# Editing a minibinder against an N-acetyltransferase domain-containing protein

The starting design is a helical minibinder of 64 residues, set against an N-acetyltransferase domain-containing protein.

Target sequence, possibly a single domain: MQHQTRTVLKTERLRLRTMNEHDAPFLYHMLFQDEEVMKYYPSLKDEQQTKEWIAWNQKNDRVYHTSLWIIEDKETNEPFGQSGIVLQNIEGQTELEIGYMLKKAAWGNGYAAEAAKGCLTYGFEEMKVRRMVSLIRPDNEASVKVALKMGMKKEKTISKWDQIIDVYSINRNEENGSLTK

Starting binder: SKITYDEVIQALNDPEQRKELVARARQFVAEYEDSDDDEDRDQLAIYRIALAVHNGEIFDDLHR

Predicted complex (target, then binder):
């Protein structure tokens, strides 16, 4: 099932790996057709849009080394959702966004925060970036909690995608002297 | 020397630095696109981000 994929990062319980075309049934049925998962998005994705999403992420990972990746249970390989680092245009500025989305059955276990923290560490330590953001509808309380658990703070509110969106951000803290040597 | 993701993002957000970055990116890609060296390939990925962002090609549309 998971042939031709690469592990990007691991956490205590999770593996984040590159997308494969064989992930389409999982993404389609468990994420993009689930009205509760997609509550804060303009519309569900059909099968063709799901394939295009996979292809977009595969290209971005291959060419630019950024994309959303599949979240799996590290022990069982059960897929839980997607998370990763993507480029965004925020009021004319290029930013790196951490995104996260879990299937409903995976909710309530701290997996979104765990995956998002993994992405944050990867962005700061591997990509060497100085800040990262998450774009969250104000009424998406679950996603706000994940941003707060990453240590993000609400920076501003913008209009994007014909919606009101809160920008949460975190800047890379300089390590204390004992850890940066 | 070597460019970082942070430098590309900073330069993309400053109009004068963006122009210089795009020129550097085009030159680097033209010279190194066929290189097998791991460091060159990592640098290609970063410079290609600059070009893709400049051309409006990379931003995700999950919300559209």
């Amino acid at each position: 099932m998971q042939h031709q994929t690469r592990t990007v990062l691991k956490t205590e319980r999770l593996r984040l790996r590159t997308m494969n075309e064989h992930d389409a049934p999982f993404l389609y049925h468990m994420l993009f057709q689930d009205e509760e998962v997609m509550k804060y998005y303009p519309s569900l994705k059909d099968e063709q849009q799901t394939k295009e999403w996979i292809a977009w992420n595969q290209k971005n990972d291959r060419v630019y080394h950024t994309s959303l990746w599949i979240i799996e249970d590290k022990e069982t390989n059960e897929p839980f959702g997607q998370s990763g680092i993507v480029l965004q245009n925020i009021e004319g500025q290029t930013e790196l966004e951490i995104g996260y989305m879990l299937k409903k059955a995976a909710w309530g276990n701290g997996y979104a925060a765990e995956a998002a923290k993994g992405c944050l560490t990867y962005g700061f330590e591997e990509m060497k970036v100085r800040r990262m953001v998450s774009l969250i509808r104000p009424d998406n309380e679950a996603s706000v909690k994940v941003a707060l658990k990453m240590g993000m703070k609400k920076e501003k509110t913008i209009s994007k995608w014909d919606q009101i969106i809160d920008v949460y951000s975190i800047n890379r803290n300089e390590e204390n002297g004992s850890l940066t040597k | 020397s070597k460019i970082t993701y942070d430098e590309v993002i900073q330069a993309l957000n400053d109009p004068e630095q963006r122009k210089e970055l795009v020129a550097r990116a085009r030159q680097f890609v033209a010279e190194y696109e066929d290189s097998d060296d791991d460091e060159d390939r990592d640098q290609l990925a970063i410079y290609r981000i600059a070009l893709a962002v400049h051309n409006g090609e990379i931003f995700d549309d999950l919300h559209r």

On binder helix 1, Y5 hydrogen-bonds to the backbone of target Y64, D6 forms a salt bridge with target R130, and I9, L12 and N13 gather around target T94. On helix 3, A45, R48, I49 and A52 surround target Y64. The C-terminal loop reaches target Y41, W53, L87 and W161.

All structures here are computer models, and effects on binding are predicted from those models rather than measured. Edits are always to the binder. Each mutant is built from and compared with the current lead, initially the starting design.

## 1. R48H

Q: What does R48H do on helix 3?

A: It is predicted to be neutral, so the starting design stays. Histidine lies against target V63 and Y64 just as arginine does, suggesting that this contact does not need arginine's length or charge.

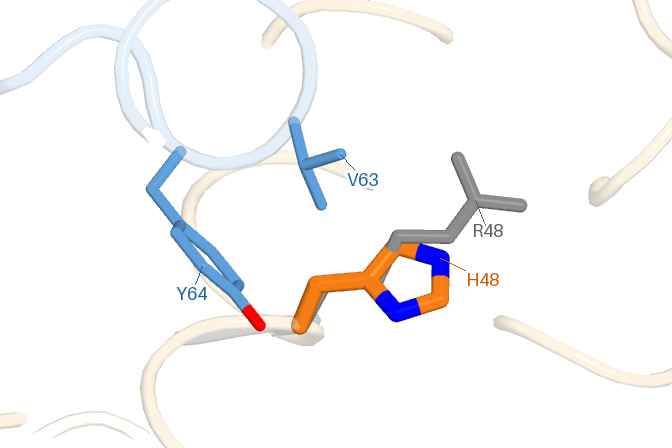
R48H beside target V63 and Y64, with the old side chain gray, the new one orange and target residues blue. Each close-up shows one of several predicted models, with close polar atoms joined by dashes; only those that persist from model to model count as bonds in the text.

## 2. A45L and L62A

Q: How do A45L on helix 3 and L62A in the C-terminal loop fare together?

A: Predicted binding is unchanged, and neither is kept. The binder shifts: L45 touches target H65 but not target Y64, and R48 loses its packing. The shortened residue 62 leaves target W53. New contacts from Y5, D6 and I58 may compensate.

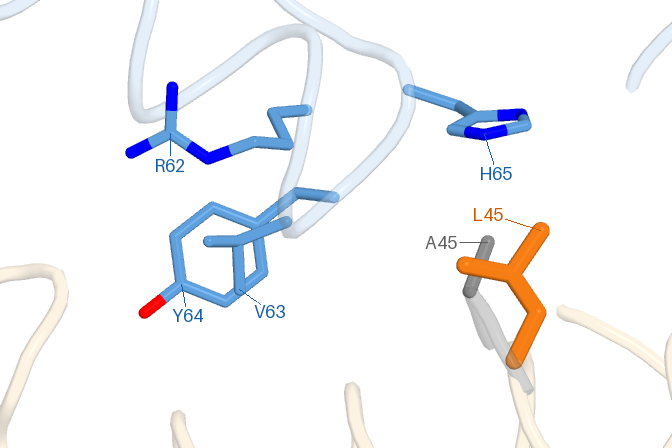
A45L with target V63, Y64 and H65.

## 3. Q10K and S35D

Q: What follows from Q10K on helix 1 and S35D in a loop?

A: The pair is predicted to be neutral and is set aside. Q10 only grazes target R130, while K10, S35 and D35 have no stable target partner, so the new charges probably have little to act on.

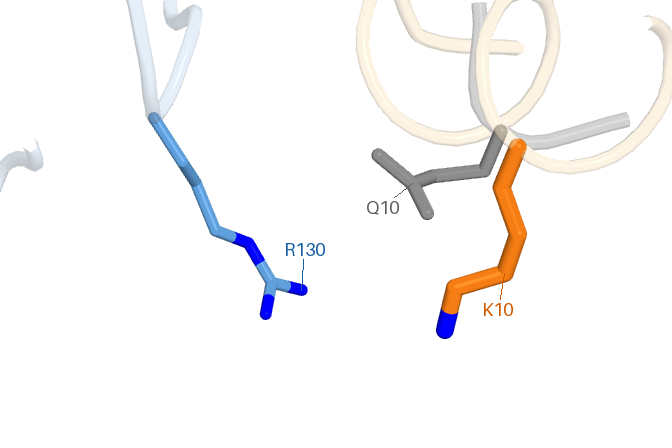
Q10K near target R130.

## 4. N13Y and A45L

Q: What happens when N13Y on helix 1 accompanies A45L?

A: The predicted loss is large, and both are dropped. In the current lead, N13 touches target Q93 and hydrogen-bonds to the backbone of target T94. Bulky tyrosine may not fit there, but the mutant cannot be placed reliably, so its contacts offer no explanation.

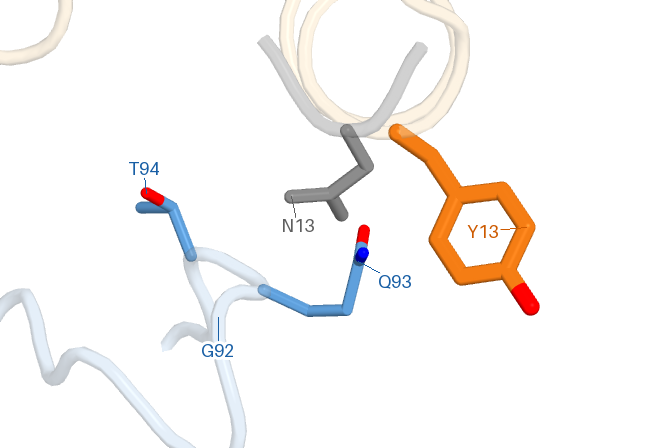
N13Y with target G92, Q93 and T94.

## 5. I49Y and I58D

Q: How does the binder respond to I49Y on helix 3 and I58D in the loop beyond?

A: Predicted binding is reduced, so the current lead stands. Y49 retains target Y64 and L87 and adds target L96. D58, however, gives up isoleucine's packing against target Y64 and L87. A carboxylate probably suits that hydrophobic patch poorly, though neither edit is tested alone.

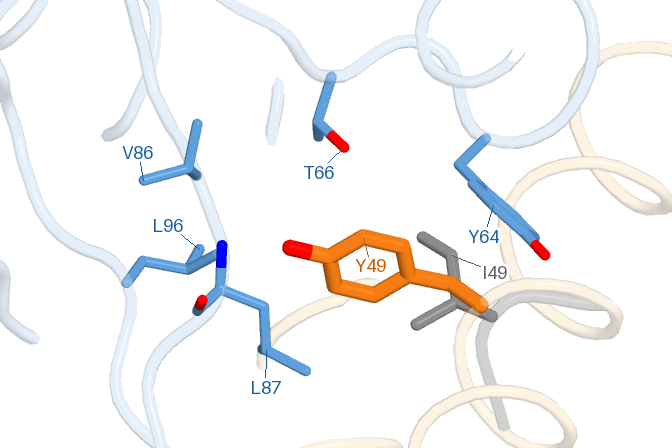
I49Y among target Y64, L87 and L96.

## 6. Y5R and L62Y

Q: What comes of Y5R and L62Y, near opposite ends of the binder?

A: They are predicted to be deleterious and are discarded. R5 preserves the hydrogen bond to the backbone of target Y64, but Y62 leaves target W53, and H63 leaves target W161. Either the disturbed loop or the missing ring at position 5 could be responsible.

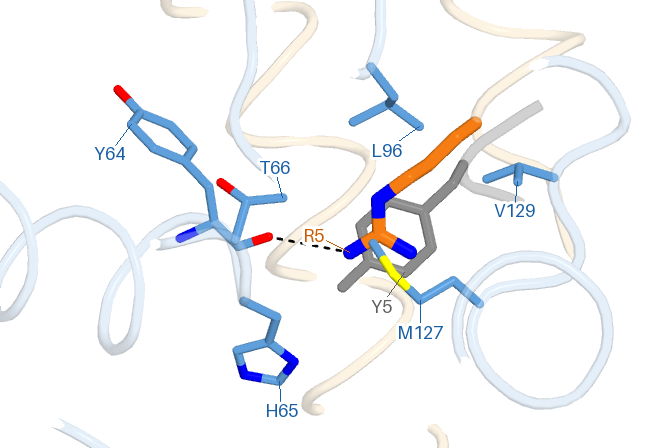
Y5R with target Y64, M127 and V129.

## 7. H63F

Q: What does H63F do in the C-terminal loop?

A: It brings a predicted gain and becomes the current lead. Histidine touches target Y41 and W161, whereas phenylalanine settles among target F32, M38, Y41, K45, W53 and M101, its backbone hydrogen-bonding to target K45. The backbone of D60 also bonds to target L87 and Q88. Burying a nonpolar ring among aromatics and methionines may help, as may the rearranged loop.

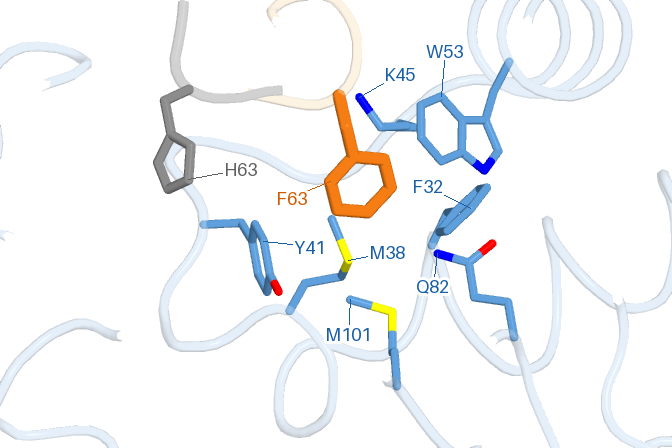
H63F among target F32, M38, Y41, W53 and M101, with the old binder laid onto the new pose.

## 8. D6N

Q: What is the effect of D6N on helix 1?

A: Predicted binding is unchanged, and the edit is not adopted. Asparagine loses the salt bridge to target R130 but still lies against it and bonds to its backbone. The charge seems dispensable, although a new salt bridge from R64 to target E97 may offset its removal.

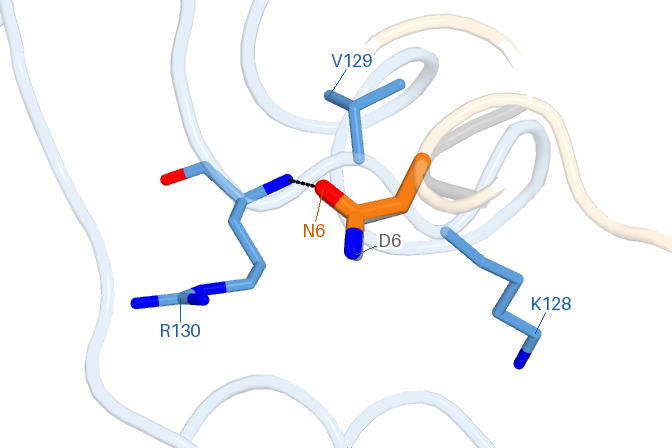
D6N beside target K128, V129 and R130.

## 9. R48I and V53H

Q: How do R48I and V53H, both on helix 3, fare?

A: A large predicted loss rules them out. I48 lacks arginine's contacts with target V63 and Y64, and A45 also parts from target Y64. H53, like valine, only brushes target T94. Loosened packing around target Y64 is a plausible cause.

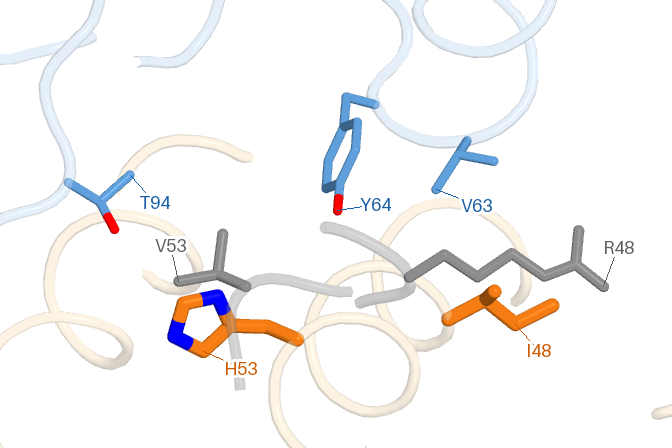
R48I and V53H with target V63, Y64 and T94.

## 10. I49L and D61G

Q: What results from I49L on helix 3 with D61G in the C-terminal loop?

A: Predicted binding is improved, and both join H63F in the current lead. L49 keeps isoleucine's partners, target Y64 and L87. G61 gives up a salt bridge to target K160 and a hydrogen bond to target W161. The binder shifts, bringing I9 and N13 against target T94. Leucine's shape or glycine's flexibility may allow this reseating.

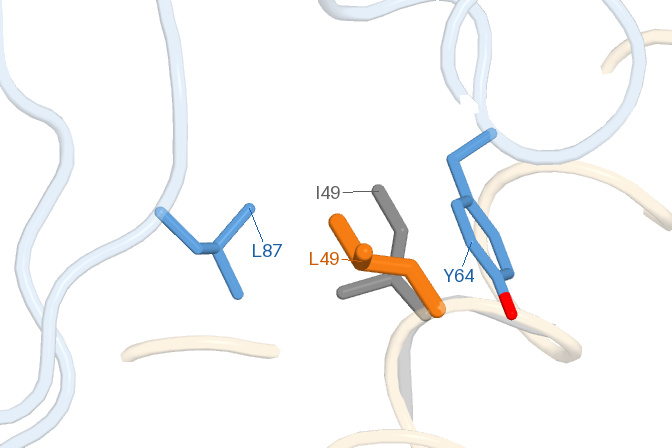
I49L against target Y64 and L87.

## 11. L12E and A45Q

Q: What happens with L12E on helix 1 and A45Q on helix 3?

A: The pair is predicted to be strongly deleterious and is dropped. L12 rests on target T94, and A45 on target Y64 and H65, but their polar replacements hardly reach the surface. The binder moves and R48 loses its packing, suggesting a disrupted close fit.

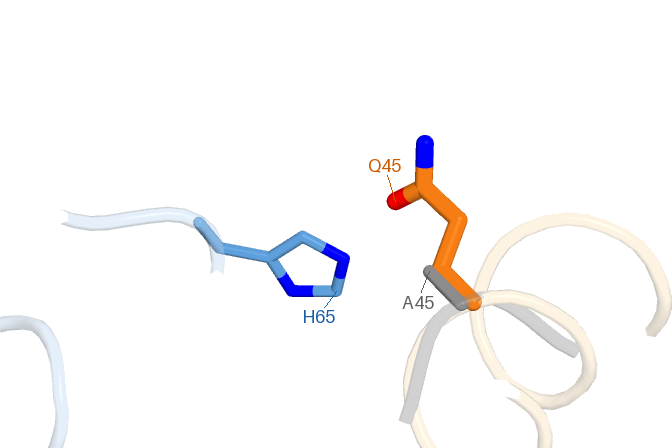
A45Q near target H65, with the old binder laid onto the new pose.

## 12. L49W and D60I

Q: What do L49W on helix 3 and D60I in the C-terminal loop do?

A: Predicted binding is greatly reduced, so neither stays. W49 adds target L96 to leucine's contacts, but residue 60 loses its backbone hydrogen bond to target Q88, and R64 leaves target W53 and W56. Either tryptophan's bulk or isoleucine's branching may displace the loop.

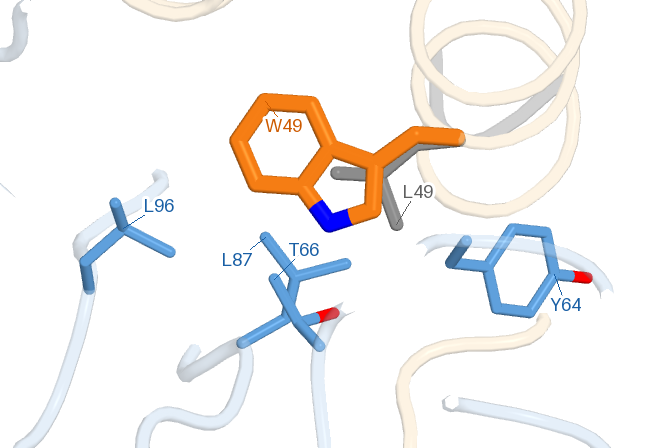
L49W among target Y64, L87 and L96.

## 13. F59L and F63L

Q: How does the C-terminal loop take F59L and F63L?

A: The result is a predicted loss, and both phenylalanines remain. L59 keeps target L87 but loses target W56 and Y64. Residue 63, which in the current lead lies on target Y41, P42, W161 and I165, moves toward target F32, W53 and M101. E57 also loses its salt bridge to target K59. Leucine may cover these aromatic surfaces less well.

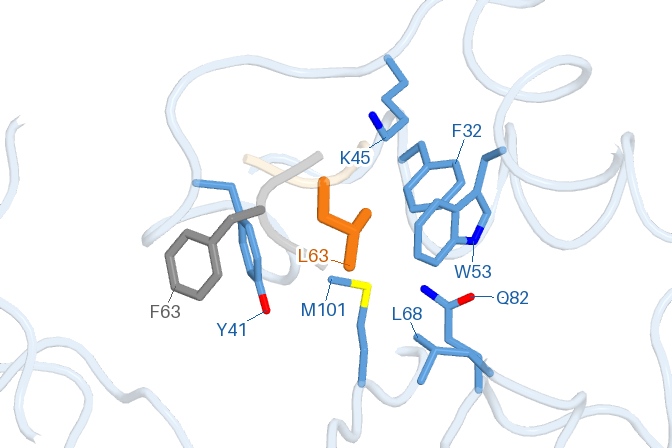
F63L with target F32, Y41, W53 and M101.

## 14. D6N and D42Q

Q: What happens when D6N is paired with D42Q on helix 3?

A: The pair is predicted to be beneficial and enters the current lead. N6 again keeps its bond to the backbone of target R130 without the salt bridge. Q42 hydrogen-bonds to target H65, which the shorter aspartate only grazes, and T4 meets target K128. Since D6N alone is neutral in mutant 8, D42Q is the likelier contributor, though the backgrounds differ.

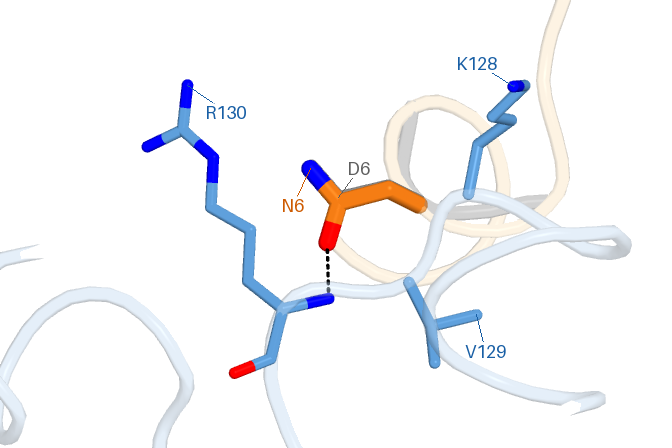
D6N with target K128, V129 and R130.

## 15. Y5L and R48F

Q: What follows from Y5L on helix 1 and R48F on helix 3?

A: There is a large predicted loss, and both are discarded. L5 still touches target M127 but has no hydroxyl to bond to the backbone of target Y64. Q42 also loses its bond to target H65. F48 retains arginine's contacts, which points tentatively to position 5.

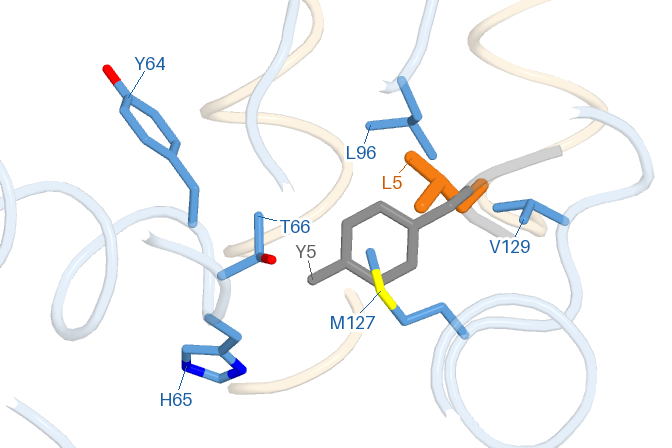
Y5L near target Y64, M127 and V129.

## 16. A45L

Q: What does A45L do on its own?

A: Predicted binding is sharply reduced, so alanine stays. Leucine adds target V63 to alanine's contacts, yet T4, I9 and Q42 lose their links to target K128, T94 and H65, respectively. The extra bulk may lever the binder away. Mutant 2 tolerates this edit, perhaps because its shifted pose makes room.

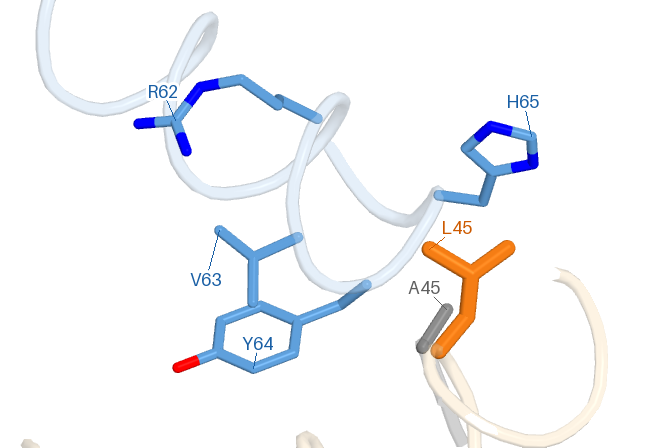
A45L against target V63, Y64 and H65.

## 17. Y5M and R64I

Q: How do Y5M on helix 1 and R64I at the C-terminus fare?

A: They are predicted to be strongly deleterious and are not kept. Methionine, like leucine, touches target M127 and V129 without bonding to target Y64. I64 loses arginine's packing against target W53 and W56, along with a backbone hydrogen bond to target K45. Both ends of the interface probably suffer.

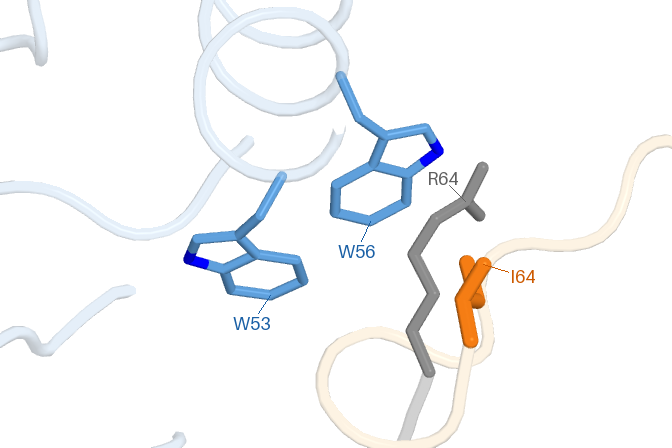
R64I with target W53 and W56.

## 18. F63R

Q: What is the effect of F63R in the C-terminal loop?

A: It is predicted to be neutral, and F63 stays. Arginine loses target P42 and I165 but keeps target Y41 and W161. Its flat, positively charged end can lie against aromatic rings, which may let it stand in for phenylalanine.

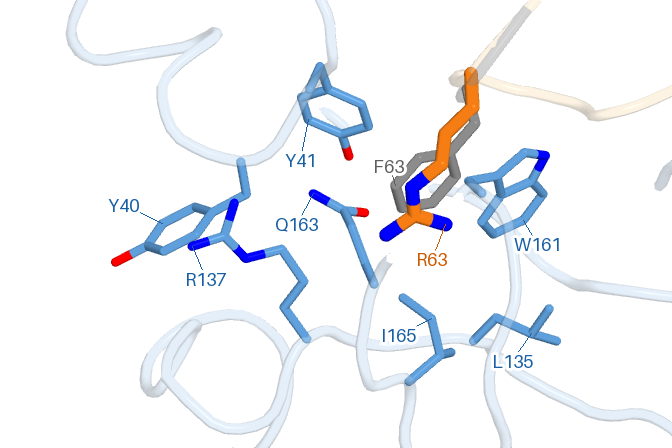
F63R near target Y41, W161 and I165.

## The resulting design

The best design is mutant 14, which carries D6N, D42Q, I49L, D61G and H63F. Its predicted binding is greatly improved over the start, and its interface is modelled with confidence.

Final binder: SKITYNEVIQALNDPEQRKELVARARQFVAEYEDSDDDEDRQQLAIYRLALAVHNGEIFDGLFR

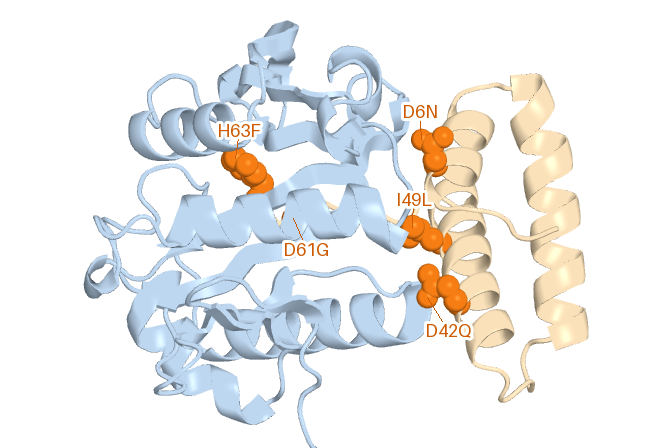
The final complex, with the target pale blue, the binder pale orange and side chains that differ from the start as orange spheres.

## What this target wants from a binder

The predictions favor a close fit around target Y64: small alanine at binder position 45, leucine at 49, and a side chain at 48 that reaches target V63 and Y64, as arginine and histidine do. Glutamine at 42 can bond to neighboring target H65.

On helix 1, they favor tyrosine at 5 and asparagine at 13, both bonding to the target backbone, with hydrophobic residues at 9 and 12. Position 6 can hydrogen-bond without being charged.

In the C-terminal loop, the favored design lays F59, L62, F63 and R64 over the target's aromatic residues, with glycine at 61. Arginine also serves at 63.

The clearest thing to avoid in the final pose is extra bulk at 45. Replacing Y5, placing acids at 12 or 58, and putting large aromatics at 49 also accompany predicted losses, though only in paired edits. An added local contact is worth little if the rest of the binder must give up contacts to accommodate it.